Side-chain replacements in a nanobody against a halobacterial YcfA family protein

The target was a YcfA family protein from Halobacteria.

Target sequence: MGRRRYSGEDVRKVLVNHGPFYVDRIRGDHYILRWEPPADHDSSSRTVPVPDHDDLSTGTLRAIGEQAGMKDFQAFLDWLDRNS

Starting nanobody, numbered sequentially along the chain: QVQLVESGGGSVQAGGSLRLSCVASGDINSFSIVGWFRQAPGKEREGVAALLIVYGETYYADSVKGRFTVSLDNAKNTVYLQMNSLKPEDTALYYCAADRSIRHGLFDPRTYGYWGQGTQVTVSA

Predicted complex (target, then binder):
């Protein structure tokens, strides 16, 4: 399991505390994170559902990273490791 | 304690270019955000550009959009601000700033806990 095990809580806290996201609402067993880039930019808002359980699959982590706007999955994992 | 040091300021004619550098004494990738701010005499400090480190995304104030570009050189632990098509209105003291969190808006000085001492840019007509 090593350093590759990531909980939804850890991922959520990194995205909120070290990224621009906030918790918009909770839907079932997911926290719905959201960010609205500055209004004077041509960027869409982002919505990132994060499951609230202890051991996220690699596929789930990849989806979260992509939805958050992370283009490099390994960089996303490294970022989680630095801030967890 | 991480320190930020700006360089590259100077005098240039309108229409000219300058590149500012911001060197971090620690690992620049430990930050979530790096921003460039400027303050002209008698004016409030204003944000001009921001780089979200891990996202690789950049954002610009409308007044500089299309003219200024932020970039990161990881090997040199340095963030650059390339300033093209400079105008007299760009004359200001330019600051590099950074933080490990993003608690306020990208151009809000309260988001940033680490600040350089600034480098002067003067653009003559």
């Amino acid at each position: 399991m090593g350093r590759r095990r990531y909980s939804g809580e850890d991922v959520r806290k990194v995205l909120v505390n070290h990224g621009p996201f906030y918790v918009d609402r909770i839907r079932g067993d997911h926290y719905i994170l959201r960010w609205e880039p500055p209004a004077d930019h041509d960027s869409s808002s982002r919505t990132v559902p994060v499951p609230d359980h202890d051991d996220l699959s690699t596929g789930t982590l990849r989806a979260i990273g992509e939805q958050a706007g992370m283009k490099d999955f390994q960089a996303f994992l490294d970022w989680l490791d630095r801030n967890s | 304690q991480v320190q930020l040091v700006e360089s590259g300021g100077g005098s240039v004619q309108a229409g000219g270019s300058l590149r500012l550098s911001c060197v971090a004494s620690g690992d620049i990738n430990s930050f979530s955000i790096v921003g460039w701010f400027r303050q002209a005499p008698g004016k409030e400090r204003e944000g001009v550009a921001a780089l979200l480190i891990v996202y690789g995304e950049t954002y610009y104030a409308d007044s500089v959009k299309g003219r200024f570009t932020v970039s990161l050189d990881n090997a040199k632990n340095t963030v650059y601000l390339q300033m093209n098509s400079l105008k007299p209105e760009d004359t200001a003291l330019y600051y590099c700033a950074a933080d490990r969190s993003i608690r306020h808006g990208l151009f809000d000085p309260r988001t940033y806990g680490y600040w350089g001492q600034g480098t002067q840019v003067t653009v003559s007509a």

All structures and outcomes here came from computational predictions evaluated at the interface, and none was measured.

1. The first variant carried Y59R in CDR2, where the binder's tyrosine had rested against target Trp35, Pro38 and His41. The calculation strongly disfavored it, so the starting design remained the template. No reliable binding pose emerged. Probably a flexible, charged arginine could not stand in for an aromatic face among these rings.

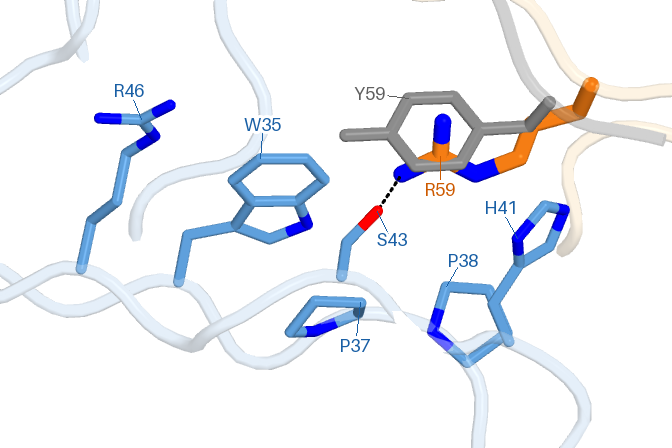
Y59R with target Trp35, Pro38 and His41, showing the old side chain in gray, the new one in orange and target residues in blue. Dashes in these pictures mark polar contacts in a single prediction; the discussion ignores those that don't recur across predictions.

2. I102S replaced a CDR3 isoleucine that had lain against target Gly19 and Pro20. Computed binding went down sharply. The nanobody again could not be placed with confidence, which suggested that a small, polar serine was a poor cover for this loop.

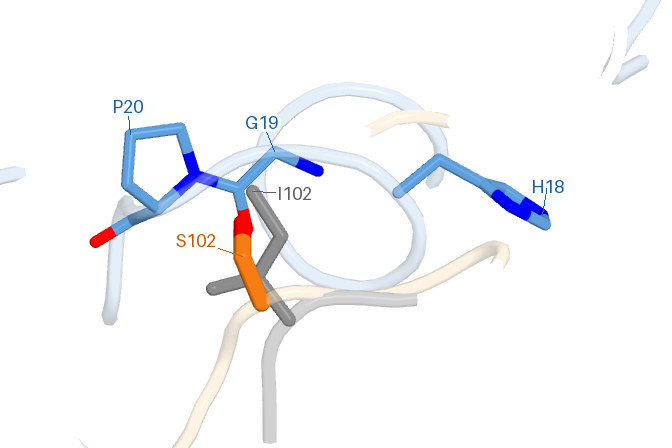
I102S beside target His18, Gly19 and Pro20.

3. Y55F removed the hydroxyl from a CDR2 tyrosine in contact with target Pro20, Phe21 and Met70. This was predicted to improve binding, and the variant became the template. Phe55 kept those partners and also reached target Ala68, Gly69 and Trp79. The ring probably settled better into this largely nonpolar patch without a hydroxyl to accommodate.

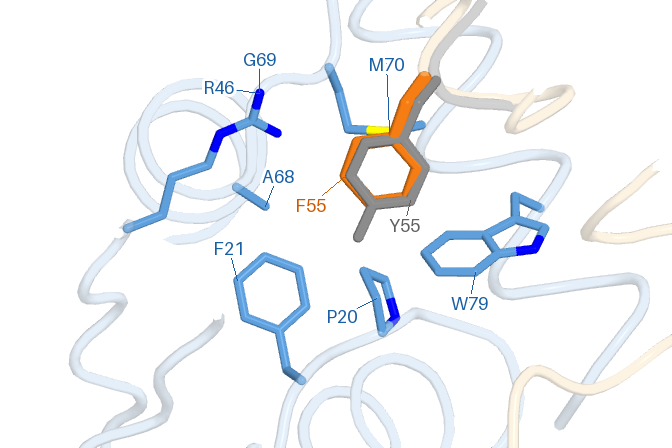
Y55F among target Pro20, Phe21, Ala68, Gly69, Met70 and Trp79.

4. L106F put an aromatic ring in place of the CDR3 leucine that had touched target Pro38. The predicted effect was negative, and leucine was retained. Phe106 met target Pro20 instead, while binder Ile102 lost that proline and binder Phe55 lost target Gly69. The larger ring may have displaced its neighbors, a cost that gains elsewhere, including a salt bridge from binder Lys65 to target Asp40, did not offset.

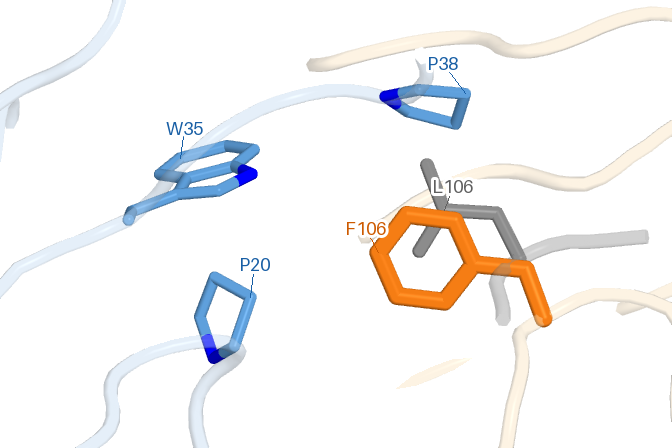
L106F near target Pro20, Trp35 and Pro38.

5. R103L replaced a CDR3 arginine that had only grazed target Asn17. The variant was far inferior by the score and was dropped. Leu103 found no lasting partner. Some contacts appeared elsewhere, but binder Tyr59 lost target Trp35 and binder Phe55 lost target Gly69. The arginine's own contact did not explain so large an effect; it may have helped shape the loop.

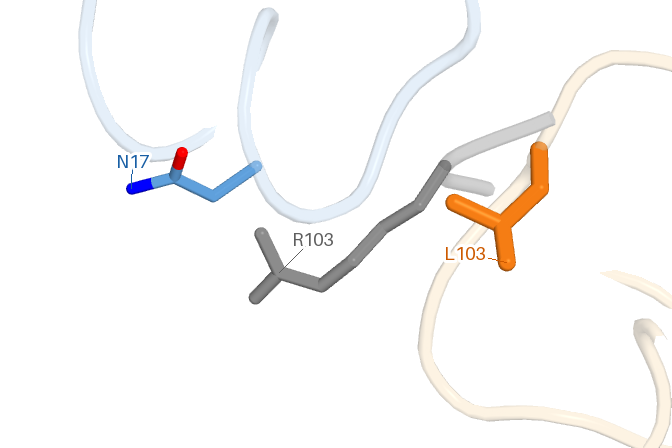
R103L next to target Asn17.

6. S32N lengthened a CDR1 serine that had hydrogen-bonded to the backbone of target His18. It was disfavored by the calculation, and serine stayed. Asn32 preserved that bond, leaned on target His18 and Trp79, and hydrogen-bonded to the tryptophan as well. These added contacts did not account for the result, though the larger amide may have been awkward to fit.

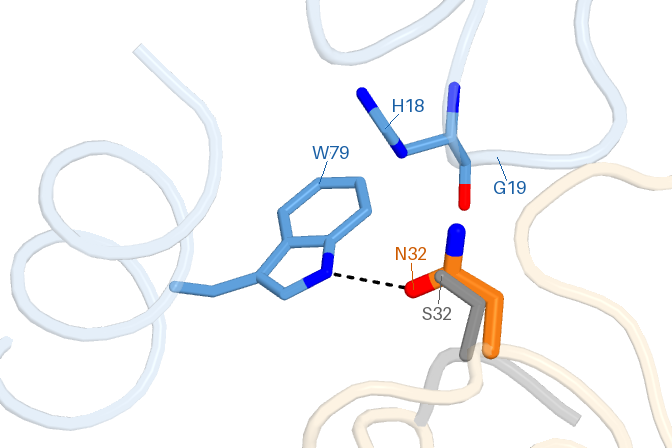
S32N with target His18, Gly19 and Trp79.

7. F55Y and L106F were made together. Binder Phe55 had occupied the patch around target Pro20, Phe21 and Met70, and binder Leu106 had touched target Pro38. The pair was predicted to impair binding greatly, leaving the template unchanged. Tyr55 lacked the contacts with target Gly69 and Trp79. Phe106 stayed on target Pro38 this time, yet binder Ile102 again lost target Pro20. Each incoming residue had been the poorer choice when compared alone, so both probably contributed.

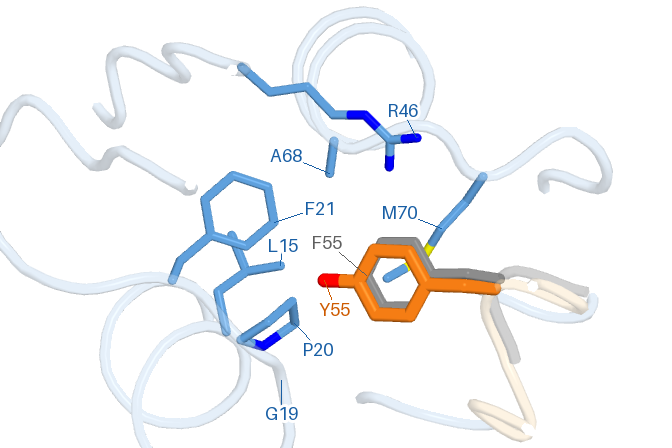
F55Y among target Pro20, Phe21, Ala68 and Met70.

8. E57V exchanged a CDR2 glutamate, which had formed a salt bridge with target Arg46, for a small hydrophobic residue. Computed binding fell steeply, and the glutamate was kept. Val57 rested on target Trp35, but the bridge was gone, as was the contact between binder Phe55 and target Gly69. Losing the charge pair was a likely cause, even though binder Lys65 gained one with target Asp40.

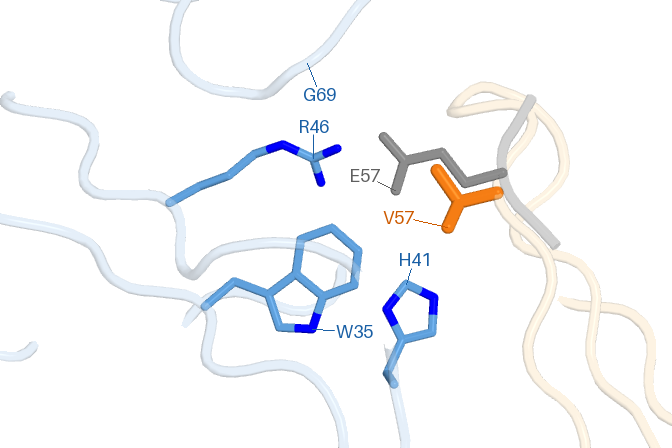
E57V near target Trp35, His41 and Arg46.

9. S101K replaced a CDR3 serine that had hydrogen-bonded to the backbone of target Asn17. The calculation favored this variant, making it the new template with Y55F and S101K. Lys101 lay along target Asn17 and His18. Its neighbor Ile102 gave up target Pro20 but gained contact with His18 and a backbone-to-backbone hydrogen bond with Asn17. No salt bridge appeared, so the benefit probably came from the lysine's long aliphatic stem and a better-seated loop.

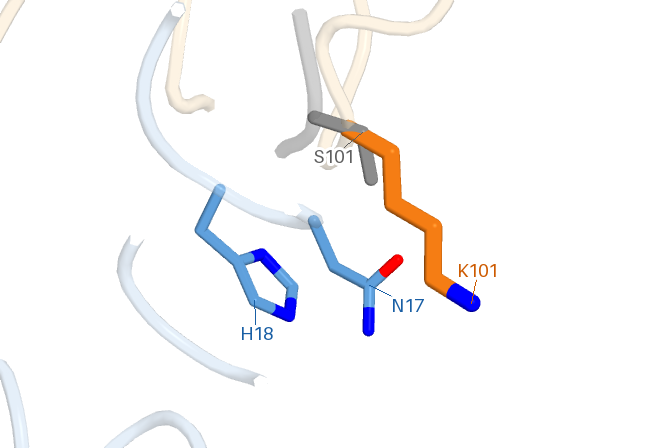
S101K beside target Asn17 and His18.

10. E57Q and I102Q introduced glutamine in CDR2 and CDR3. Binder Glu57 had paired with target Arg46, while binder Ile102 had bonded through its backbone to target Asn17 and covered His18 and Gly19. The predicted effect was strongly negative, and neither replacement was kept. The complex was too uncertain for contacts to be read. Neutralizing the acid and making the isoleucine site polar could each have hurt, but their shares could not be separated.

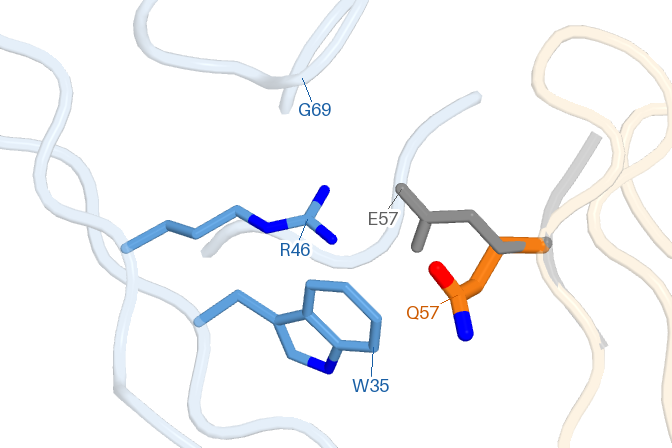
E57Q, with the variant laid onto the template's pose, near target Trp35, Arg46 and Gly69.

11. E57D kept the charge of the glutamate that had bridged to target Arg46 but shortened it by a methylene. This variant was much inferior to the template by the score and was set aside. Asp57 still formed the bridge and also touched target Trp35 and His41. Binder Tyr59 gained a hydrogen bond to that tryptophan, while binder Lys101 lost target Asn17. The contacts offered no clear explanation; perhaps reaching the arginine with a shorter acid strained the fit elsewhere.

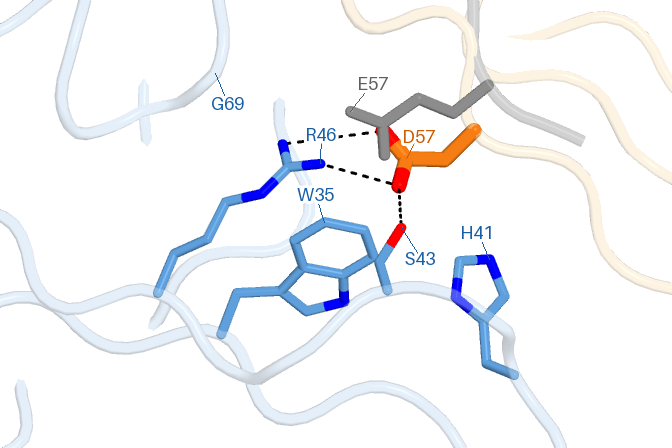
E57D with target Trp35, His41 and Arg46.

12. S32T added a methyl group to the serine that had touched target His18 and hydrogen-bonded to its backbone. It was heavily disfavored by the calculation and was not carried forward. Thr32 made the same contacts, but binder Ile102 returned to target Pro20, losing His18 and the backbone bond with Asn17. The branched side chain may have shifted the interface enough to unseat CDR3.

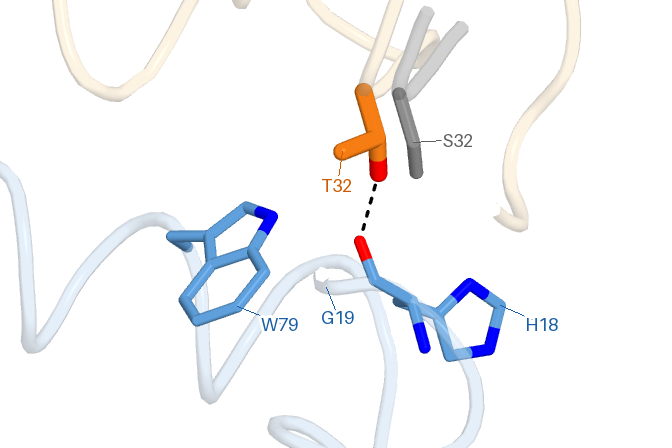
S32T beside target His18, Gly19 and Trp79.

13. S32H put an imidazole ring at the same position, where serine had bonded to and rested against target His18. Computed binding went far down, and serine again remained. The prediction gave no dependable pose. Together with the asparagine and threonine results, this suggested that the site had little room for anything larger than serine.

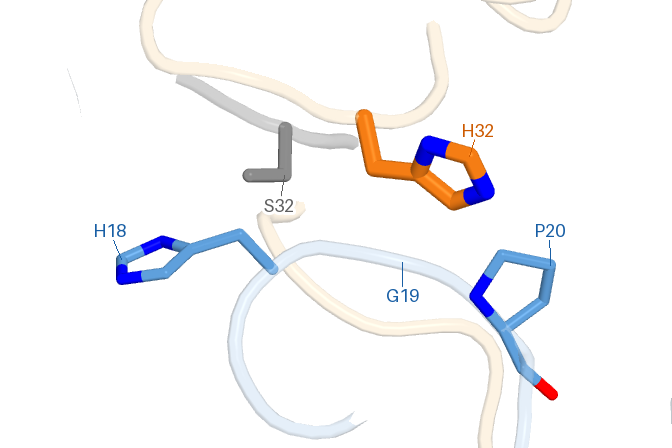
S32H near target His18, Gly19 and Pro20.

14. S30D in CDR1 was combined with V54Y in CDR2. Binder Ser30 had made no consistent contact, and binder Val54 had sat against target Met70 and Trp79. The variant was predicted to improve binding greatly and became the template. Asp30 formed a salt bridge with target Arg82, as did binder Asp27. Tyr54 lay against target Ala75 and Trp79, hydrogen-bonded to Arg82, and made a backbone-to-backbone bond with Lys71. Binder Ser32 traded its packing against target His18 for a hydrogen bond to Trp79, and binder Arg100 bonded to target Asn83. An acid and a polar aromatic ring plausibly suited the arginine and tryptophan of the target's C-terminal helix, but neither replacement could be credited alone.

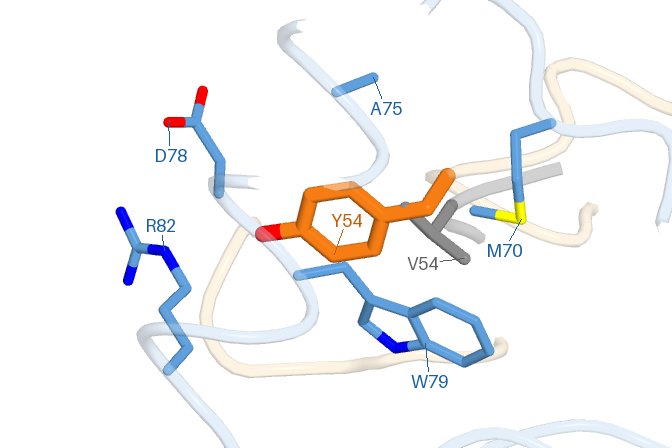
V54Y among target Met70, Ala75, Trp79 and Arg82.

15. I102R replaced the isoleucine that, in this template, had covered target His18, Gly19 and Pro20 and bonded through its backbone to Asn17. The predicted effect was large and negative, so isoleucine stayed. Arg102 held on to target Pro20 only. Contacts also shifted in CDR2, where binder Tyr54 lost target Lys71 and Ala75. As with serine, a polar side chain seemed unable to replace compact hydrocarbon here.

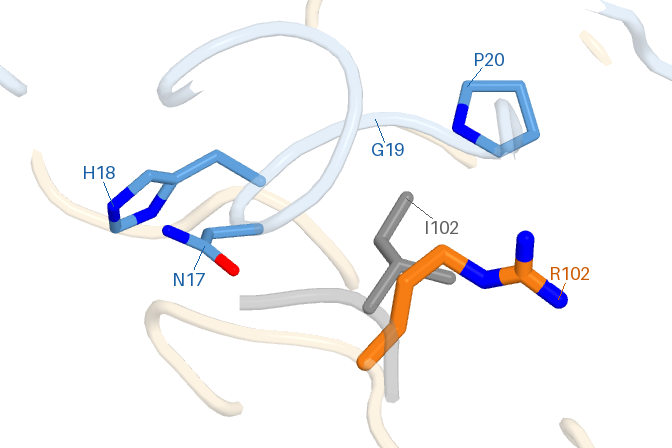
I102R beside target Asn17, His18, Gly19 and Pro20.

16. Y54V and K101S restored two starting residues while leaving binder Asp30 in place. Binder Tyr54 had engaged target Lys71, Ala75, Trp79 and Arg82, and binder Lys101 had lain along target Asn17 and His18. The calculation strongly disfavored the pair, and the template stood. Val54 returned to target Met70 and Trp79, and Ser101 to the backbone of target Asn17. Binder Ser32 and Ile102 lost their hydrogen bonds to target Trp79 and Asn17, respectively. Asp30 evidently could not sustain the gains alone, although the cost of Y54V itself was not isolated.

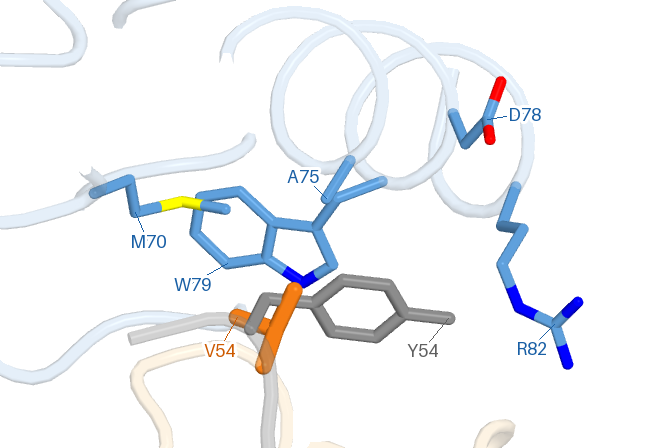
Y54V among target Met70, Ala75, Trp79 and Arg82.

The best design overall was variant 14, which carried S30D, V54Y, Y55F and S101K. It was far superior to the start by the score, and its interface was predicted with confidence.

Final sequence: QVQLVESGGGSVQAGGSLRLSCVASGDINDFSIVGWFRQAPGKEREGVAALLIYFGETYYADSVKGRFTVSLDNAKNTVYLQMNSLKPEDTALYYCAADRKIRHGLFDPRTYGYWGQGTQVTVSA

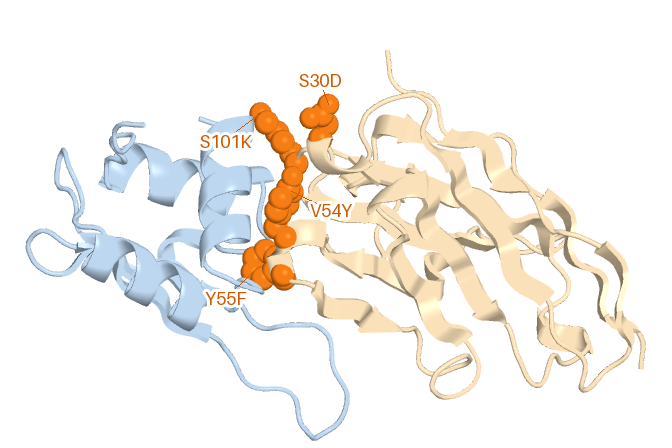
The whole final complex, with the target in pale blue, the binder in pale orange and the side chains that differ from the start as orange spheres.

For this target, the predictions favored an aromatic CDR2. Binder Phe55 suited the nonpolar patch around target Pro20, Phe21 and Met70, binder Tyr59 covered target Trp35, Pro37 and Pro38, and a full-length glutamate at 57 paired with target Arg46. Binder Tyr54 and Asp30 were favored as a pair against the target helix bearing Trp79 and Arg82. Along target Asn17 to Pro20, the preferred binder residues were a small serine at 32, a long lysine at 101 and a hydrophobic isoleucine at 102.

The predictions argued against enlarging binder Ser32 or Leu106, making position 102 polar, putting arginine at 59, restoring the hydroxyl at 55, and shortening or removing the acid at 57. They also preferred arginine to leucine at 103, despite its minimal contact with the target. Extra contacts alone were a poor guide, since both S32N and E57D added some and still lowered computed binding.